Antibody variants against a RelE family toxin

The surface covered by this binder lay mostly near the target's amino terminus, where a strand ran through a short loop into a helix. With a few residues from farther along the chain, it offered a mixture of aromatic, aliphatic and charged side chains. The target was a RelE family toxin of a type II toxin-antitoxin system from Lactobacillales, and the binder was an antibody Fv.

The target sequence was: MYQLSWFKEAVTEYQKLDGSQKLQIKKGIARITERGMQAGKLLAKKKYDLSMCREIKMRRLGLRIVFKQNNQAIQIIDIVCVGKRSDEAVYEQAAKLLGLLP

The starting design was: VH: QVQLVQSGAEVKKPGASVKVSCKASGYTFKDYLMNWMRQAPGQGLEWMGWIVPEFGSTTYADKFQGRVTFTLDTSISTAYMELSRLRSDDTAVYYCARWKDSDYTFDMYWGQGTLVTVSS VL: DVVMTQSPLSLPVTLGQPASISCRSSQSVPISYGKTQLHWYLQKPGQSPQLLIYLVSNRASGVPDRFSGSGSGTDFTLKISRVEAEDVGVYYCMQDSYNSDTFGQGTKLEIK

Co-folded model of the target and the binder:
């Protein structure tokens, strides 16, 4: 079992979701709590170096969870962002939150 | 009106633990994370971390990792901060704080503060 | 770890005179959507901290225009054009990270 640490904006993004979207995010969060970083796939390298991140995609609802290994504790997983669709929007949000935007 | 009301002042000996409560009212408790800060006499503010009430998930500042625990009782809209293995340099006013708006996480409602004094 | 260093730590000022407070970060302050995540707070005697300036130079609601902020990178300044009695308190700069906050050590402004 892993501990989770949420970025501030990930909390606000989650709170803006509707009930069915929240349910899907909760399922993904439960998977991360159980499996850690292995719960998701390596985030593709495109415009930004997001190689420290993994994601869970929920294609039917267009939802993503982006998460990374905590820098201080191997048992802690950081929830970087949650959001609906557009690969570019989610990747830019993750880059912003990790200080990778110019 | 958003209100954060904290428990009263405490005097502790080195090595003990302290648990500060923060009762929230005027909003839906699970919708906002709760920050914990402290301020030692004559010193600046220190961020200790936060807890996300809906998930019970905690983030602790590195300095406090391993000594601090944040908990909740959502049935009474109350957050708790427990600091263990107290030292004299833990003497401070401890604050809970909630952001005012989900888009402005740097602007907060603050509790009134709880003085914790650690002395031998 | 990021360290925010304020100068001066004690600032006695005559009423009606200008005041200036410096804040330096040990690393460049994060930028999000072109906006530098550096803020200023005032803690008046006996009160909780209150937001004064956000994102380097924006005054919070109700803050008089005698307060101004500036800077970039690692160096930031808060200015008060004419100090009034109500400005007494401790001023903090703060770097807003998405997973943590870091405060300066504070500058105590007093009337001489």
């Amino acid at each position: 079992m892993y501990q989770l640490s949420w970025f501030k904006e990930a909390v606000t993004e989650y709170q803006k979701l509707d009930g069915s979207q929240k349910l899907q995010i909760k399922k993904g969060i439960a998977r991360i709590t159980e499996r850690g970083m292995q719960a998701g796939k390596l985030l593709a390298k495109k415009k930004y170096d997001l190689s420290m991140c993994r994601e869970i995609k929920m294609r039917r609802l267009g939802l993503r969870i982006v998460f990374k290994q905590n820098n201080q504790a191997i048992q802690i997983i950081d929830i970087v962002c949650v959001g609906k669709r557009s690969d570019e929007a989610v990747y830019e949000q993750a880059a912003k939150l990790l200080g990778l935007l110019p | 009106q958003v209100q954060l009301v904290q428990s009263g002042a405490e005097v502790k000996k080195p090595g003990a633990s302290v648990k500060v409560s923060c009762k929230a009212s005027g909003y839906t408790f699970k919708d906002y994370l709760m920050n914990w800060m402290r301020q030692a006499p004559g010193q600046g503010l220190e961020w200790m971390g936060w807890i996300v009430p809906e998930f019970g998930s905690t983030t602790y500042a590195d300095k406090f990792q391993g000594r601090v625990t944040f908990t909740l009782d959502t049935s009474i809209s109350t957050a708790y901060m427990e600091l263990s293995r107290l030292r004299s340099d833990d003497t401070a006013v401890y604050y809970c704080a909630r952001w005012k708006d989900s888009d402005y996480t740097f602007d907060m409602y603050w509790g009134q503060g709880t003085l914790v004094t650690v002395s031998s | 770890d990021v360290v925010m260093t304020q100068s001066p730590l004690s600032l006695p000022v005559t009423l009606g005179q200008p005041a200036s407070i410096s804040c330096r970060s040990s690393q460049s302050v994060p930028i999000s959507y072109g906006k530098t995540q550096l803020h200023w707070y005032l803690q008046k005697p006996g009160q909780s901290p209150q937001l004064l300036i956000y994102l380097v130079s924006n005054r919070a609601s109700g803050v008089p225009d005698r307060f101004s902020g500036s800077g970039s990178g690692t160096d930031f300044t808060l200015k008060i054009s004419r100090v009034e009695a109500e400005d007494v308190g401790v001023y903090y700069c703060m770097q807003d990270s998405y997973n943590s906050d870091t405060f300066g050590q504070g500058t105590k402004l007093e009337i001489k």

Residues were numbered sequentially along each chain, not by an antibody convention. All structures and outcomes here were computed, and none was measured. Each trial altered the working design, meaning the best one so far, and at the outset that design could not be placed on the target with confidence.

The first trial changed light-chain Tyr98 to Glu, in CDR-L3, and predicted affinity was higher. The binder now took up a defined position, with the glutamate against target Phe7, Glu9 and Leu97. Its backbone hydrogen-bonded to that of target Lys8, and its side chain to the backbone of target Lys8 and Glu9. A slimmer residue may have let the loop approach where tyrosine could not, even at the price of a negative charge near target Glu9. The mutation was kept.

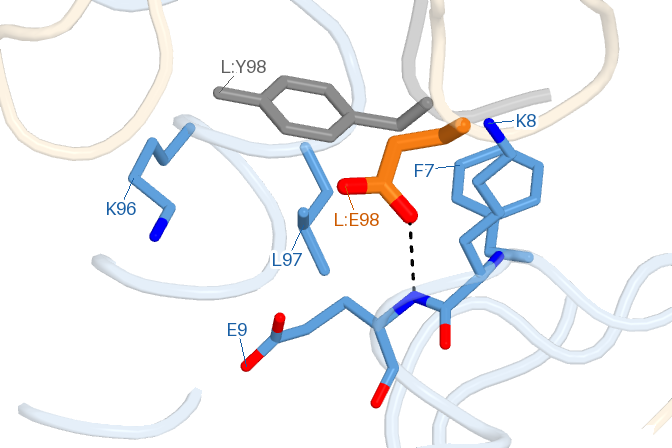
Light-chain Tyr98 to Glu is shown with the old side chain in gray, the new one in orange, and target Phe7, Lys8, Glu9, Lys96 and Leu97 in blue. Only one of the repeated predictions is pictured each time, with dashes for its possible hydrogen bonds; only those that persist from model to model count as bonds in the text.

The second trial, heavy-chain Phe55 to Met in CDR-H2, brought a large predicted loss. The phenylalanine had rested against target Trp6, Tyr14, Lys26 and Ile29, whereas the methionine variant had no reliable placement. Methionine is also hydrophobic, so this patch probably needed the breadth and rigidity of a ring as well. Phenylalanine stayed.

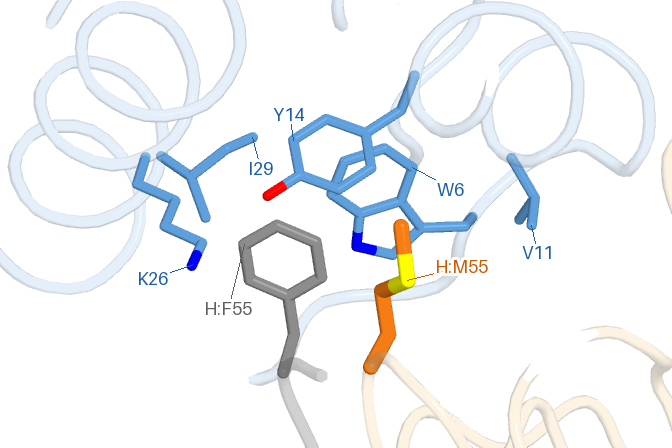
Heavy-chain Phe55 to Met is shown with target Trp6, Val11, Tyr14, Lys26 and Ile29.

In the third trial, light-chain Ser97 to Lys, predicted binding was much weaker. This CDR-L3 serine had only grazed target Lys8, yet with lysine in its place the binding arrangement became uncertain. A long, positive side chain may have crowded the loop or repelled the target lysine. The mutation was dropped.

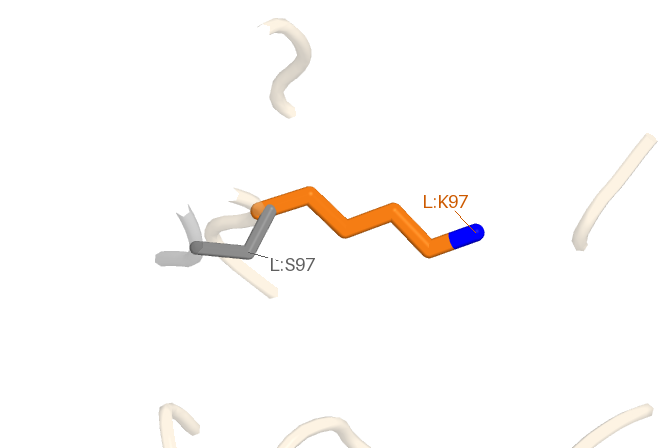
Light-chain Ser97 to Lys is shown, with no target residue near enough to draw.

The fourth trial combined heavy-chain Asp101 to Pro with light-chain Glu98 to Ser, and gave a better predicted binder. In CDR-H3, the aspartate had made no lasting contact, while the proline lay against target Lys8 and its backbone hydrogen-bonded to target Thr12. The light-chain serine kept the contact with target Phe7 and the backbone bond to target Lys8, and replaced the like-charge encounter with target Glu9 by a hydrogen bond.

Nearby, light-chain Asn99 gained contact with target Phe7. In exchange, heavy-chain Ser57 and Trp99 lost their packing against target Leu4 and Thr12, respectively, and light-chain Tyr33 lost a hydrogen bond to target Glu9. Less repulsion and a stiffer CDR-H3 were both plausible reasons for the gain, but neither mutation could be credited alone. Both entered the working design.

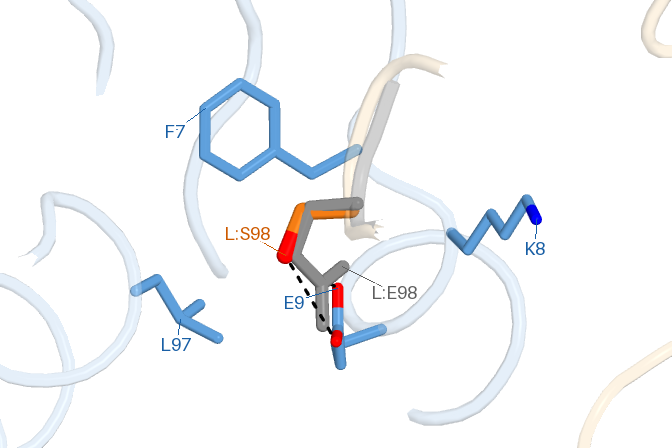
Light-chain Glu98 to Ser is shown with target Phe7, Lys8, Glu9 and Leu97.

The fifth trial, heavy-chain Glu54 to Tyr in CDR-H2, was predicted to be strongly deleterious. The glutamate had leaned on target Tyr14, hydrogen-bonded to it and formed a salt bridge with target Lys26. The variant found no convincing position on the target, presumably because a bulky, neutral ring could not do the carboxylate's work. Glutamate was retained.

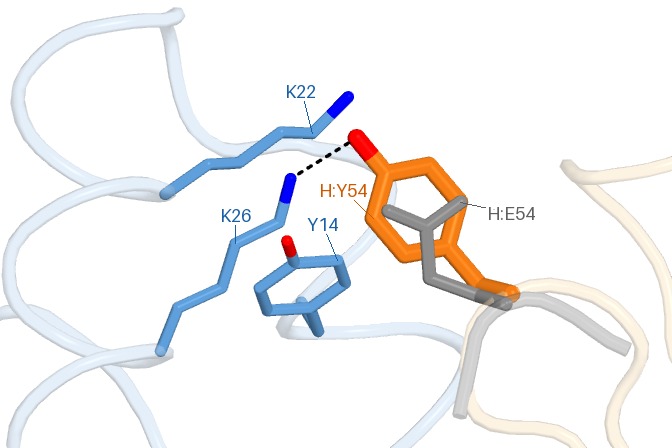
Heavy-chain Glu54 to Tyr is shown with target Tyr14, Lys22 and Lys26.

The sixth trial paired heavy-chain Asp31 to Ser with light-chain Tyr33 to Thr, and predicted affinity was about the same. In CDR-H1, a hydrogen bond from the aspartate's backbone to target Gln15 gave way to a faint contact. In CDR-L1, the tyrosine had skimmed target Glu9, Thr12 and Glu13, and the threonine just reached target Lys96. Neither original side chain seemed essential, although opposing effects could have cancelled. Neither mutation was carried forward.

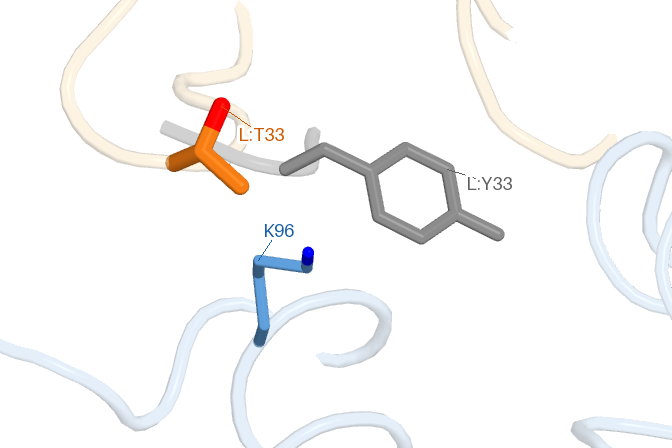
Light-chain Tyr33 to Thr is shown near target Lys96, with the old binder laid onto the new pose.

With light-chain Ser100 to Arg, the seventh trial, predicted affinity was far lower. The CDR-L3 serine had been in marginal contact with target Lys8. The arginine found no stable partner on the target, and heavy-chain Trp99 no longer packed against that lysine. This suggested that added bulk or positive charge had disturbed the residues around target Lys8. The serine remained.

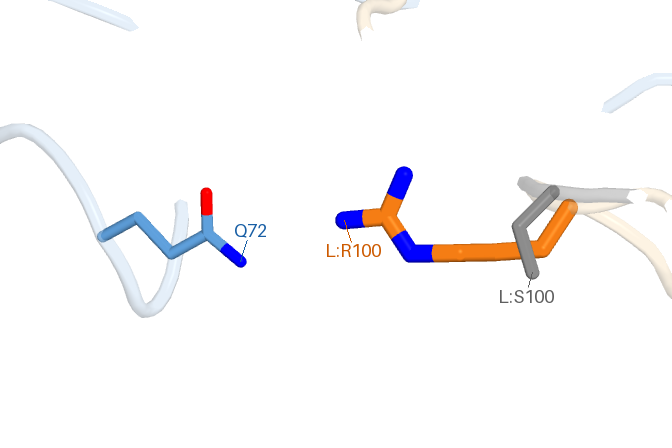
Light-chain Ser100 to Arg is shown with target Gln72.

The eighth trial, light-chain Ser98 to Lys, was predicted to be neutral. Lysine preserved the packing against target Phe7 and the backbone bond to target Lys8, and traded the hydrogen bond to target Glu9 for contact with target Leu97. Heavy-chain Glu54 and Ser57 also gained packing against target Lys26 and Leu4, respectively. Glutamate, serine and lysine had all made the same backbone bond, which may explain this position's tolerance. The working design kept serine.

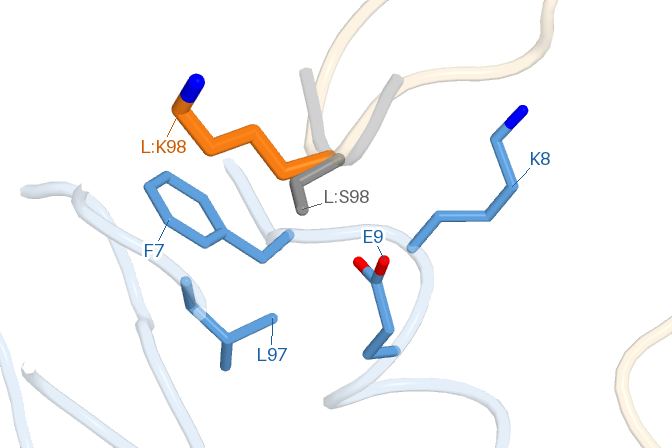
Light-chain Ser98 to Lys is shown with target Phe7, Lys8, Glu9 and Leu97.

The ninth trial changed heavy-chain Phe55 to Thr and produced a much poorer predicted binder. Without the ring against target Trp6, Tyr14, Lys26 and Ile29, the complex could no longer be modelled with confidence. Threonine was probably too short and polar to cover this patch, and it was discarded.

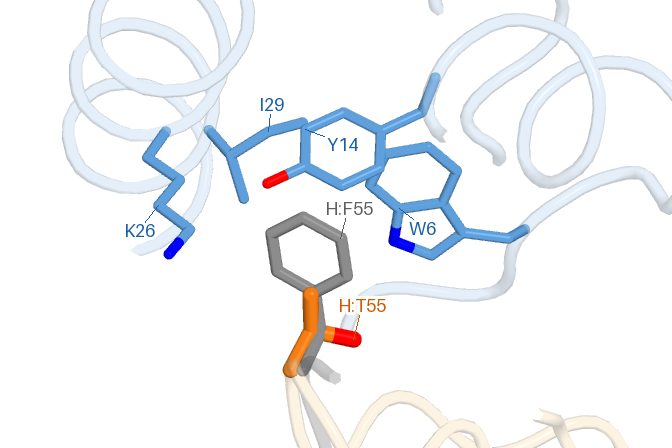
Heavy-chain Phe55 to Thr is shown with target Trp6, Tyr14, Lys26 and Ile29, the variant laid onto the earlier design's pose.

The tenth trial, heavy-chain Thr58 to Ala in CDR-H2, yielded a predicted gain. Both residues merely brushed target Leu4 and Ser5, so their own contacts did not explain it. The neighbouring heavy-chain Ser57, however, came to rest against target Leu4, perhaps because the smaller residue let the segment settle. Alanine joined the working design.

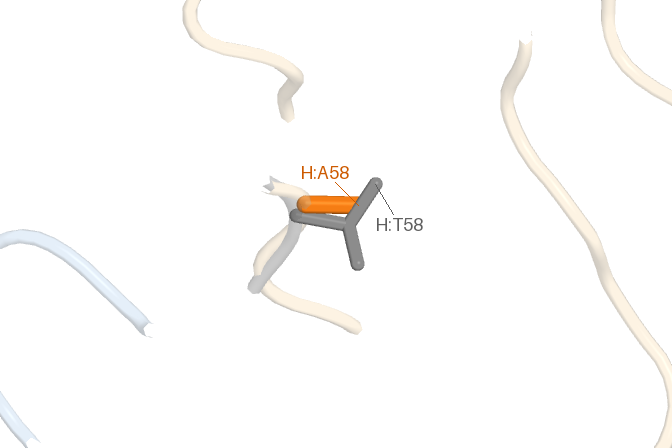
Heavy-chain Thr58 to Ala is shown, with no target residue near enough to draw.

In the eleventh trial, heavy-chain Leu33 to Phe came with light-chain Ser100 to Val, and predicted binding was far weaker. The CDR-H1 leucine had touched target Val11, and the phenylalanine reached target Lys8 as well, while the light-chain valine lost the serine's slight contact with that lysine. Meanwhile heavy-chain Val52 came away from target Trp6, and heavy-chain Phe55 from target Lys26 and Ile29. Extra bulk at either site may have pushed CDR-H2 out of position, but the two effects could not be separated. Both mutations were dropped.

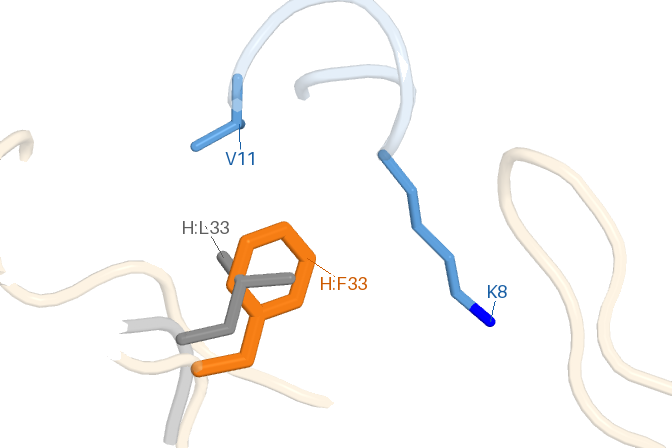
Heavy-chain Leu33 to Phe is shown with target Lys8 and Val11.

The twelfth trial, light-chain Asp101 to Lys in CDR-L3, was predicted to be beneficial. The aspartate had formed a salt bridge with target Lys8, and its replacement made no persistent contact at all. But target Lys8 gained other partners, hydrogen-bonding to light-chain Gln37 and to the backbone of light-chain Asp96. One reading was that removing the aspartate freed the target lysine to take a more favorable position. The mutation was carried forward.

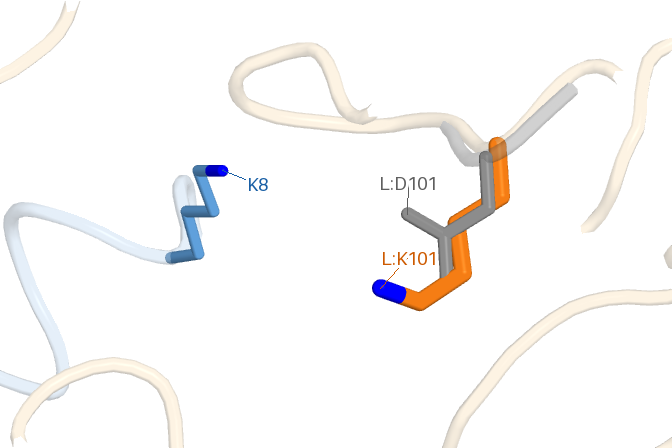
Light-chain Asp101 to Lys is shown with target Lys8.

The thirteenth trial, heavy-chain Lys30 to Leu, left predicted binding essentially unchanged. Neither residue at this CDR-H1 position engaged the target consistently, which probably explained why swapping a charge for a hydrophobic group mattered so little. The working design retained lysine.

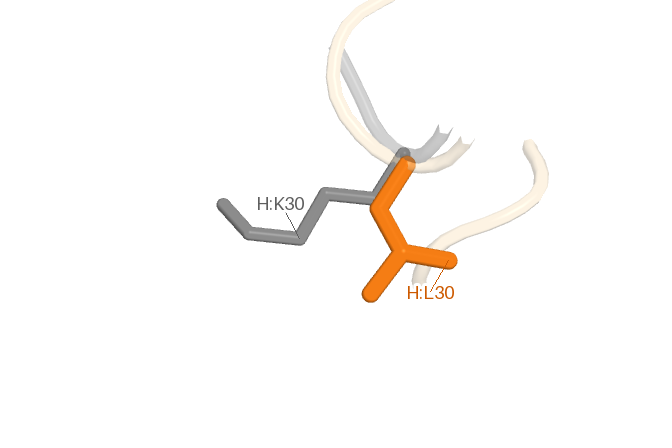
Heavy-chain Lys30 to Leu is shown, with no target residue near enough to draw.

The fourteenth trial changed heavy-chain Phe55 to Glu, at a large predicted loss. Glutamate kept contact with target Trp6 but not with target Tyr14, Lys26 or Ile29, and the binder shifted. Heavy-chain Val52 lost its hold on target Trp6, and heavy-chain Glu54 lost its hydrogen bond to target Tyr14 and its salt bridge with target Lys26. A charge seemed ill suited to this largely nonpolar patch, and the ring had apparently helped to position its neighbours. The mutation was not kept.

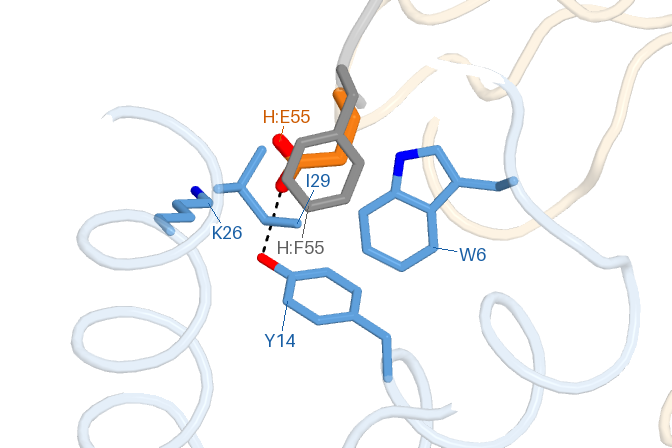
Heavy-chain Phe55 to Glu is shown with target Trp6, Tyr14, Lys26 and Ile29.

In the fifteenth trial, light-chain Gln37 to Arg in CDR-L1, predicted affinity was lower. Where glutamine had hydrogen-bonded to target Lys8, arginine set a positive charge beside it. That lysine gained a bond to the backbone of light-chain Ser97 but lost the one to the backbone of light-chain Asp96. Target Glu9 also lost its hydrogen bond from light-chain Ser32 and its packing with light-chain Tyr33. Repulsion was a likely cause of the rearrangement, and glutamine stayed.

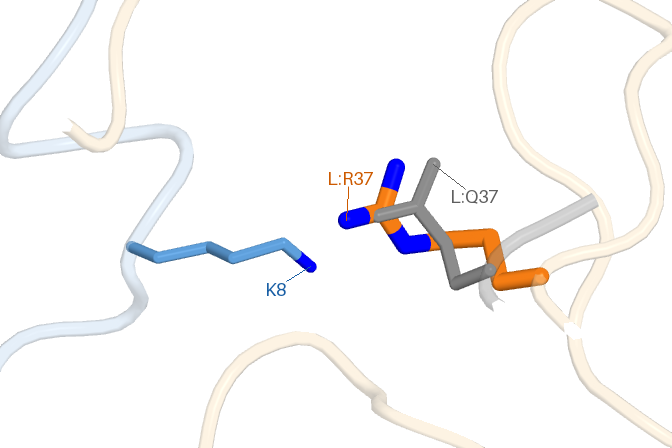
Light-chain Gln37 to Arg is shown with target Lys8.

The best design overall was therefore the one from the twelfth trial, a far better predicted binder than the start. It differed by heavy-chain Thr58 to Ala, heavy-chain Asp101 to Pro, light-chain Tyr98 to Ser and light-chain Asp101 to Lys, and its interface was modelled with confidence.

Its sequence was: VH: QVQLVQSGAEVKKPGASVKVSCKASGYTFKDYLMNWMRQAPGQGLEWMGWIVPEFGSATYADKFQGRVTFTLDTSISTAYMELSRLRSDDTAVYYCARWKPSDYTFDMYWGQGTLVTVSS VL: DVVMTQSPLSLPVTLGQPASISCRSSQSVPISYGKTQLHWYLQKPGQSPQLLIYLVSNRASGVPDRFSGSGSGTDFTLKISRVEAEDVGVYYCMQDSSNSKTFGQGTKLEIK

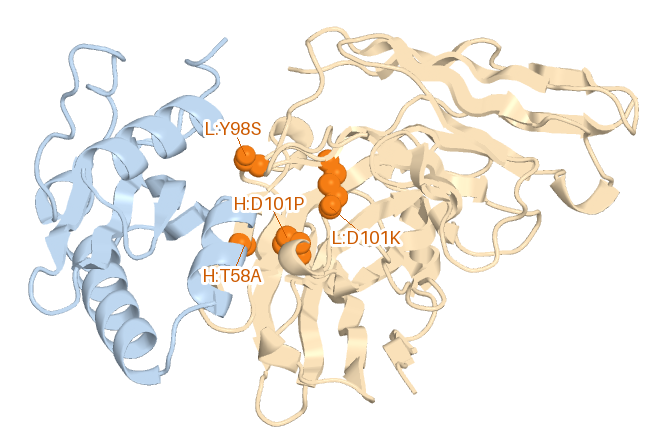
The whole final complex is shown with the target in pale blue, the binder in pale orange and the side chains that differ from the start as orange spheres.

So what did this target want from a binder? On one side, the predictions favored an aromatic ring at heavy-chain position 55, against target Trp6, Tyr14, Lys26 and Ile29, where methionine, threonine and glutamate all fell far short. Next to it they favored a carboxylate at heavy-chain position 54, linking target Tyr14 and Lys26, and a small residue at heavy-chain position 58.

On the other side, they favored a close fit around target Lys8, with packing from heavy-chain Trp50, Trp99 and Pro101, a salt bridge from light-chain Asp96 and a neutral hydrogen-bond partner in light-chain Gln37. Light-chain position 98 supplied a backbone bond and did about equally well with serine or lysine. The predictions argued against long, positive side chains at light-chain positions 37, 97 and 100, and against enlarging heavy-chain position 33 and light-chain position 100 together. At light-chain position 101, however, they preferred lysine to a salt-bridging aspartate, so a charge was best judged by its effect on all the contacts around target Lys8.